Designing a minibinder against a TIGR04076 family protein

The binder covers a patch made of two short helical stretches and their neighbouring loops on a TIGR04076 family protein from a Candidatus Aenigmatarchaeota archaeon. The patch is largely nonpolar, with a few polar side chains and exposed backbone groups. The binder is a helical minibinder of 75 residues. All structures here are computed, and every effect on binding is a prediction, not a measurement.

Target sequence: MKGSVPFNIGSGGKKKFLITFDREGCIGAFSCSAVDEKLWEKVPEEGKVNLFGAVLNESGLYEIVLEEGQFSPDAETVCPVNVIKIKEITDEQAKEWEDKNRKQ

Starting binder sequence: SNEVIRIIIELLFIANGPEGVDSEEVRRLLRELRRQPIDDERMRKVLRVSLRMLKDAFRNDPEVRREADEVLRAN

On the binder's first helix, I5 and I9 rest against target P80, I9 also touches target I27, and N16 hydrogen bonds to the backbone of target G28 and A29. On its third helix, V46, V49 and M53 line the nonpolar surface, while R42 and K45 supply polar contacts. Each step applies one or more swaps to the working design, the best sequence so far.

Step 1 is I9T/E24R/K45L/R52K, and the predicted affinity falls sharply. The variant has no reliable modelled pose, so only the old contacts offer clues. Binder I9 lies against target I27 and P80, and binder K45 forms a salt bridge with target D74. Threonine offers less nonpolar surface and leucine has no charge, so either swap could be costly. Binder E24 and R52 have little or no contact to lose.

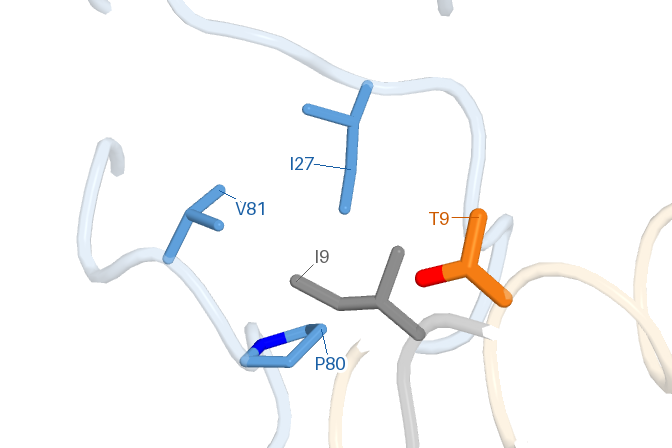
I9T beside target I27, P80 and V81, with the old side chain gray, the new one orange and target residues blue. Here and below, any dashes link polar atoms that lie close in one sampled model; the description keeps to bonds found in a majority of the models.

Step 2 makes the N16V/R42H/K45Y/V49Y variant, which is expected to associate far less readily than the working design. It cannot be placed on the target with confidence. Valine cannot make the side-chain hydrogen bonds of binder N16, histidine may fall short of the target C79 backbone that R42 reaches, and two tyrosines may crowd target V78. Their separate effects are unknown.

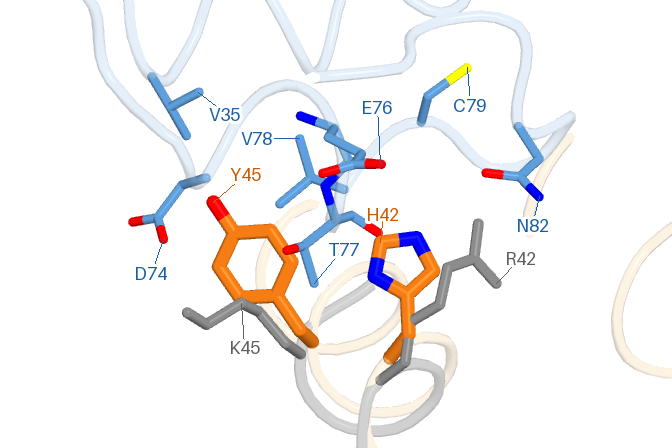
R42H/K45Y laid onto the earlier pose, near target D74, T77, V78 and C79.

In step 3, judged against the working design, I9P/V49I confers much weaker predicted binding, with no dependable pose. Proline lacks the backbone NH that a helix needs, so it may distort the first helix where it meets target I27 and P80. V49I adds just one carbon beside target V35 and V78, but it may share the responsibility.

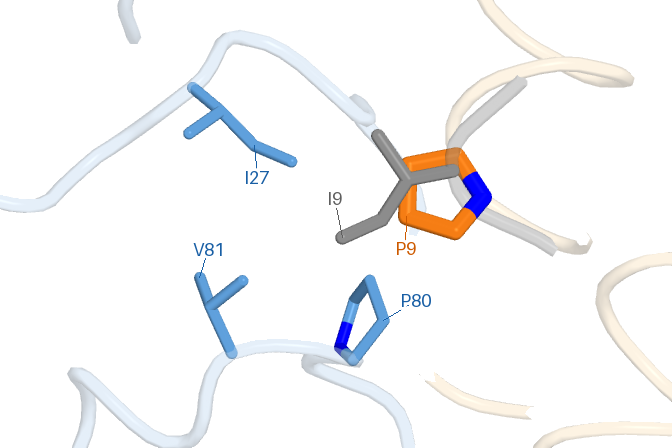
I9P superimposed on the earlier pose, with target I27, P80 and V81.

As for K45G/R52M in step 4, the binder is predicted to end up binding far worse, and its placement is uncertain. Glycine removes both the charge that pairs with target D74 and the carbon chain that lies along target T77 and V78. It also tends to loosen helices. Since binder R52 only grazes target A34 and V35, K45G is the likelier cause.

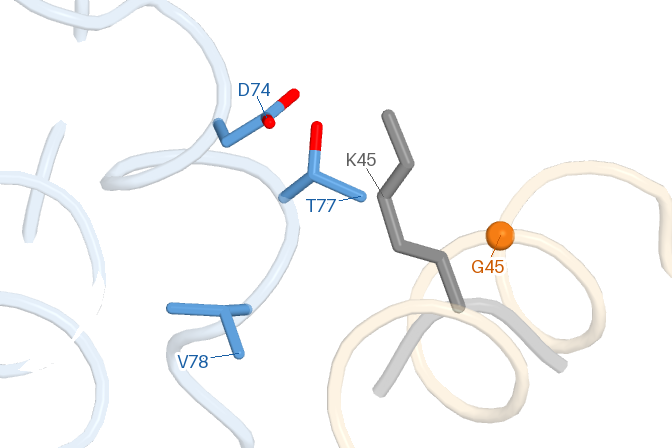
K45G next to target D74, T77 and V78.

Step 5 tests L12I alone, and the computed affinity is down. Binder L12 only brushes target A29 and S31, whereas I12 settles against A29, and binder F13 picks up target I27. These contacts do not explain the loss. One possibility is that isoleucine, which branches next to the backbone, suits the helix less well than leucine.

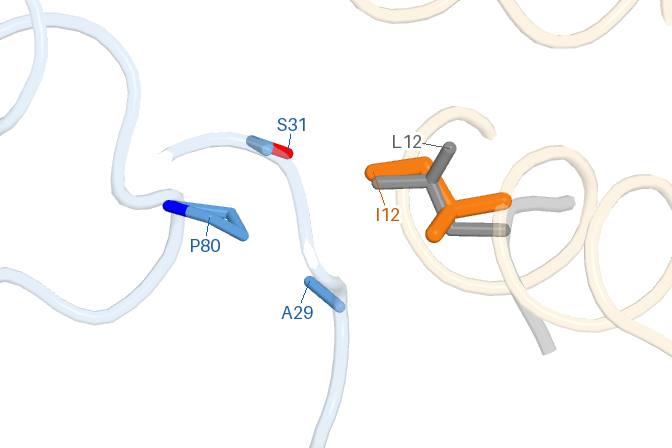
L12I among target A29, S31 and P80.

In step 6, V46L raises predicted binding. Both side chains sit against target V78 and P80, but leucine reaches further and probably fills the space between these nonpolar residues more completely. The gain comes even though binder I5 eases away from target P80. V46L is carried into the working design.

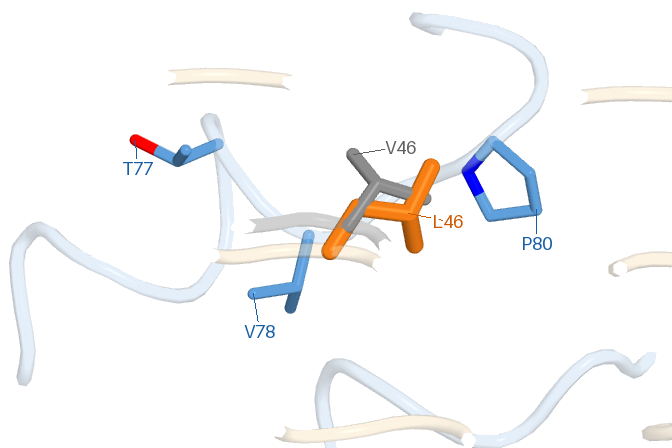
V46L facing target T77, V78 and P80.

With I9L/L12A/K45S/M53L in step 7, the modelled affinity falls steeply, and no trustworthy pose emerges. Serine gives up the salt bridge to target D74, and alanine shortens the side chain near target A29. The leucines reshape the surfaces that meet target I27 and P80 on one side and F30, S31 and A34 on the other. No single swap can be blamed.

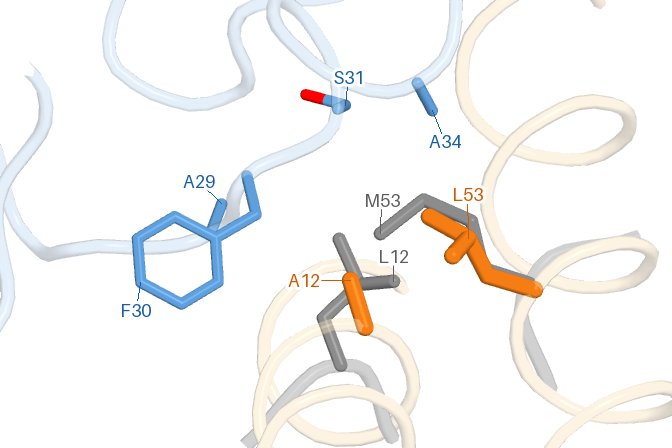
M53L/L12A laid onto the earlier pose, beside target A29, F30, S31 and A34.

The I9T/L12M variant of step 8 is predicted to associate much less readily than the working design, again without a settled pose. As in step 1, a smaller, polar threonine replaces the isoleucine that covers target I27 and P80. The repeat suggests that binder position 9 prefers a nonpolar side chain, although both variants carry other swaps.

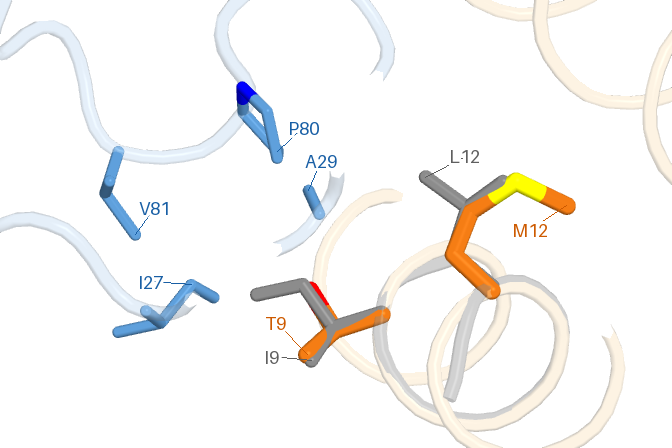
I9T/L12M overlaid on the earlier pose, with target I27, A29, P80 and V81.

Step 9 is L12M/K45L, which confers greatly diminished predicted binding compared with the working design. Binder M12 now rests on target A29. Binder L45 still lies along target D74, T77 and V78, but cannot form the salt bridge. Binder R42 also loses its hydrogen bonds to target N82 and the C79 backbone. These polar losses plausibly outweigh the added packing.

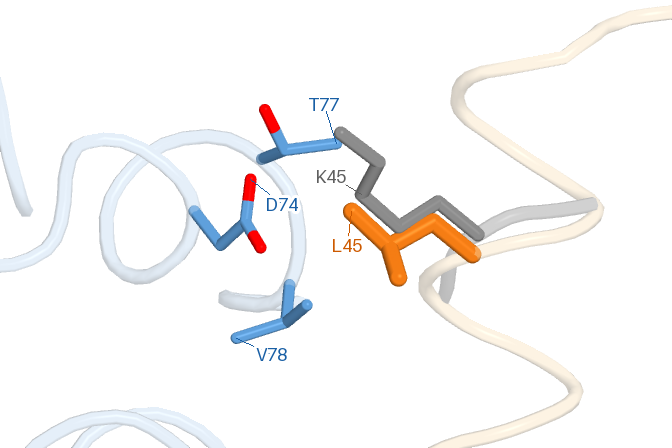
K45L alongside target D74, T77 and V78.

As for L12M/P37R/K45L/L46M in step 10, the binder is expected to bind better, and all four swaps enter the working design. Binder M12 goes from skimming target A29 to spanning A29, S31 and P80. Binder M46 keeps the contacts with target V78 and P80, and L45 again packs without a salt bridge. This time binder R42 retains its hydrogen bonds and adds one to the backbone of target T77.

Only P37R and L46M separate this variant from step 9, so one or both must account for the reversal. Flexible methionine may let the third helix seat more closely. Binder position 37 lies in a loop with no stable target contact, but replacing its proline could also shift that helix. The same swaps can fare very differently in different company.

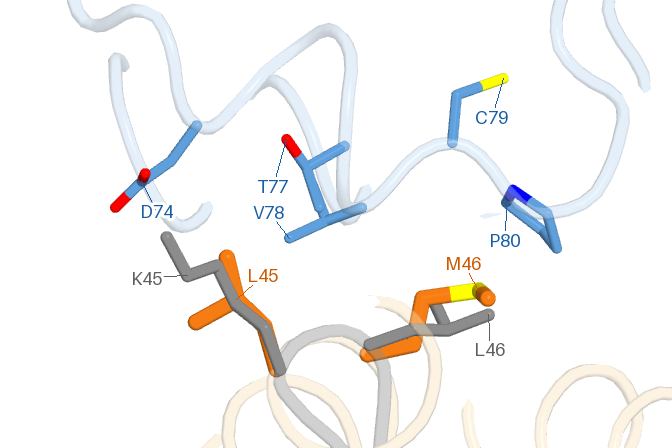
K45L/L46M against target D74, T77, V78, C79 and P80.

Step 11 introduces R42I, and the computed affinity is far down. Binder R42 hydrogen bonds to target N82 and to the backbone of T77 and C79, while also leaning on T77. Isoleucine keeps only that packing, and binder I9 loses touch with target I27. Arginine's value here appears to lie in its hydrogen-bonding tip.

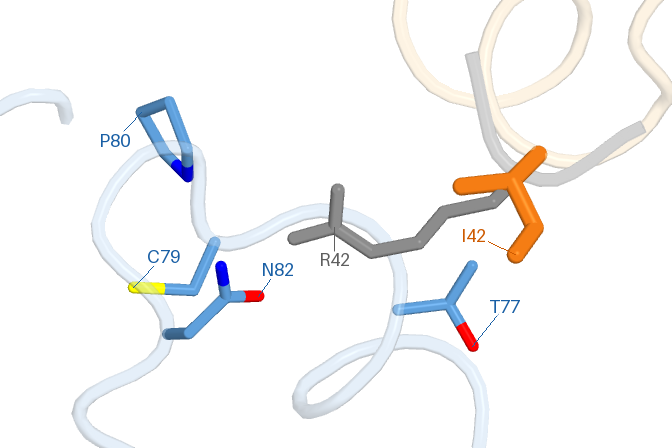
R42I near target T77, C79, P80 and N82.

In step 12, R42T lowers predicted binding by a wide margin. Threonine touches target T77 but makes none of arginine's hydrogen bonds, despite its hydroxyl. Together with step 11, this suggests that the position needs both hydrogen-bond donors and the length to deliver them to the target backbone.

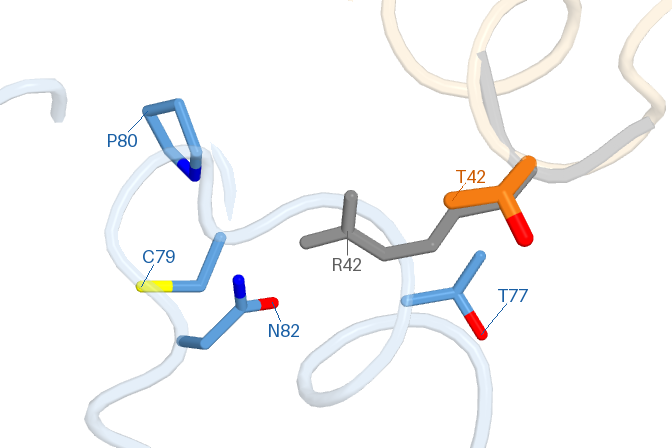
R42T near target T77, C79, P80 and N82.

With M46V in step 13, the expected affinity drops heavily, and the binder has no convincing pose. This restores the starting residue opposite target V78 and P80. Valine has now fared worse than both leucine and methionine in single swaps, so it is probably too short to fill this spot well.

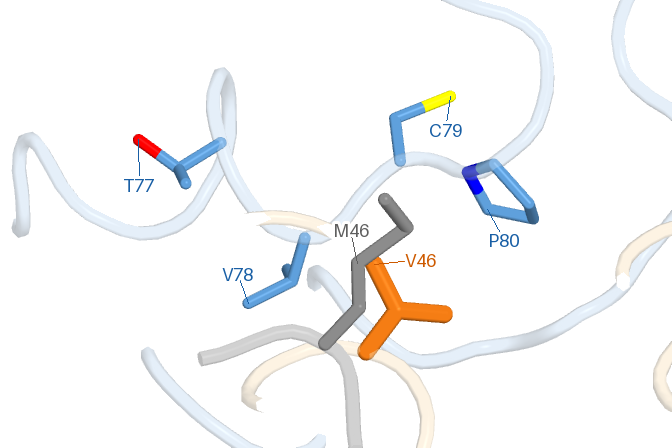
M46V opposite target T77, V78, C79 and P80.

Step 14 gives the M12Q variant, predicted to associate far less readily than the working design. Glutamine stays against target A29 and hydrogen bonds to S31, but loses methionine's packing against target S31 and P80. The side chains are similar in length, so polarity is the likely problem: the new bond may not repay the cost of taking an amide out of water.

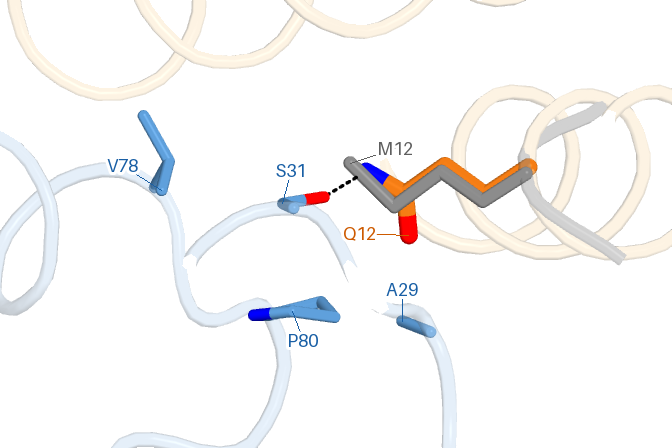
M12Q among target A29, S31, V78 and P80.

Measured against nothing but the modelled working design, N16D/R42I/L45I/M53L in step 15 confers much poorer predicted binding and leaves the pose unresolved. R42I was already damaging alone and may be enough to explain this. Aspartate also lacks the amide donor that binder N16 presumably offers the backbone of target A29. Little can be concluded about L45I or M53L.

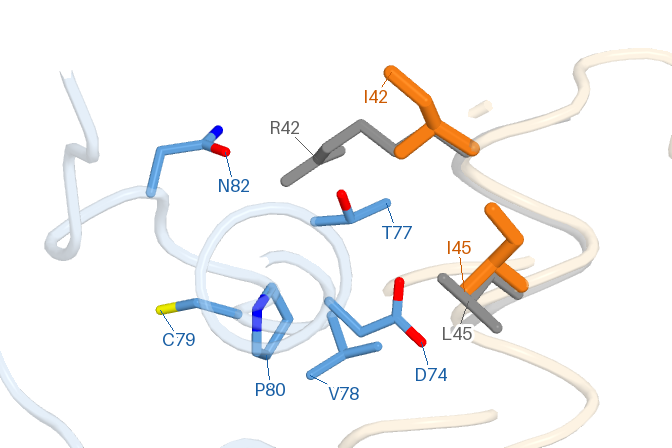
R42I/L45I laid onto the earlier pose, with target D74, T77, V78, C79 and N82.

As for V49N in step 16, the binder ends up binding far worse in the prediction, with no clear placement. Binder V49 nestles among target S31, V35 and V78. Asparagine is of similar size, but it would put a polar amide between two target valines, which probably cannot satisfy its need for hydrogen bonds.

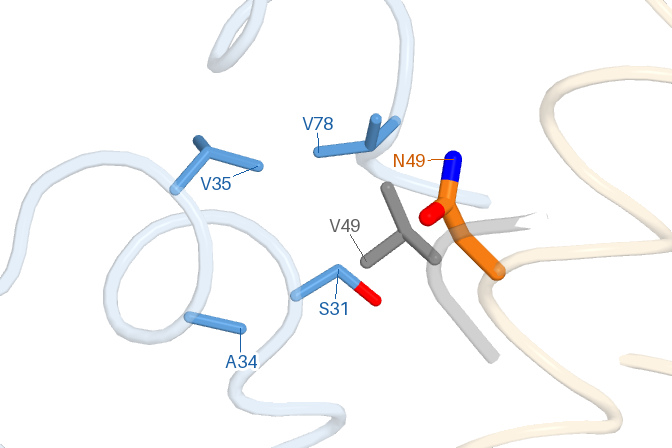
V49N surrounded by target S31, A34, V35 and V78.

Step 17 is I5H/E25D, and the predicted affinity is up, so both swaps are kept. Binder I5 hardly reaches target P80, whereas H5 lies against it and hydrogen bonds to its backbone. Binder N16 regains a bond to the backbone of target G28, while binder I9 loses contact with target I27. Position 25, on the binder's second helix, has no lasting target contact before or after. Histidine is thus the likelier source of the gain, though it is not tested alone.

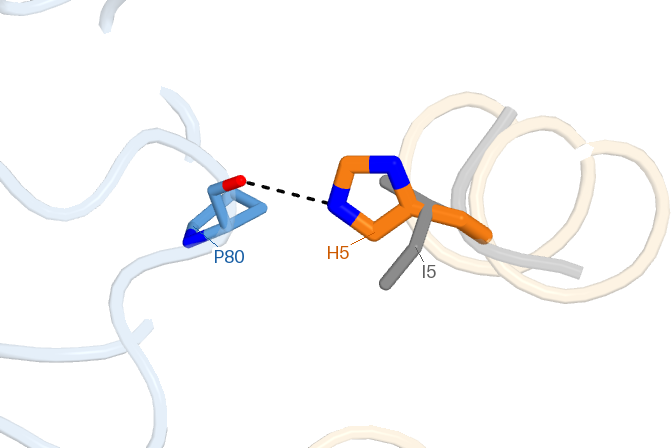
I5H beside target P80.

The best design overall carries I5H/L12M/E25D/P37R/K45L/V46M relative to the start. It is predicted to bind far better than the starting binder, and its interface is modelled with confidence.

Final binder sequence: SNEVHRIIIELMFIANGPEGVDSEDVRRLLRELRRQRIDDERMRLMLRVSLRMLKDAFRNDPEVRREADEVLRAN

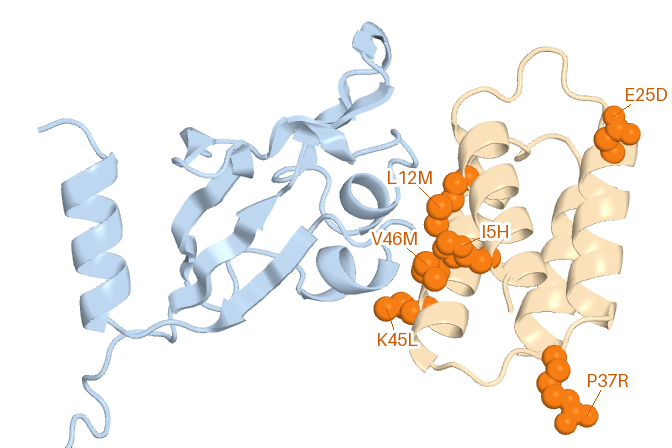
The whole final complex, with the target pale blue, the binder pale orange and side chains that differ from the start as orange spheres.

For this target, the predictions favor a nonpolar centre built around target V78 and P80. Binder position 46 does best with a long hydrophobic side chain, and position 49 with nonpolar valine. Methionine suits position 12, where it spans target A29, S31 and P80, although it enters only as part of a combination. Binder I9, F13 and M53 extend this surface, with less direct evidence for each. Binder position 45 can trade its salt bridge for leucine packing, but that succeeds only alongside the other swaps of step 10.

Around that centre, the predictions favor hydrogen bonds to the target's backbone: from binder R42 to T77 and C79, from binder N16 to G28 and A29, and from binder H5 to P80. Binder R52 adds one to target A34 in the final model. The long arginine at 42 has the strongest support of these. The swaps to avoid are polar amides at binder positions 12 and 49, short side chains at 42 and 46, and probably threonine at 9 or proline and glycine within the contacting helices.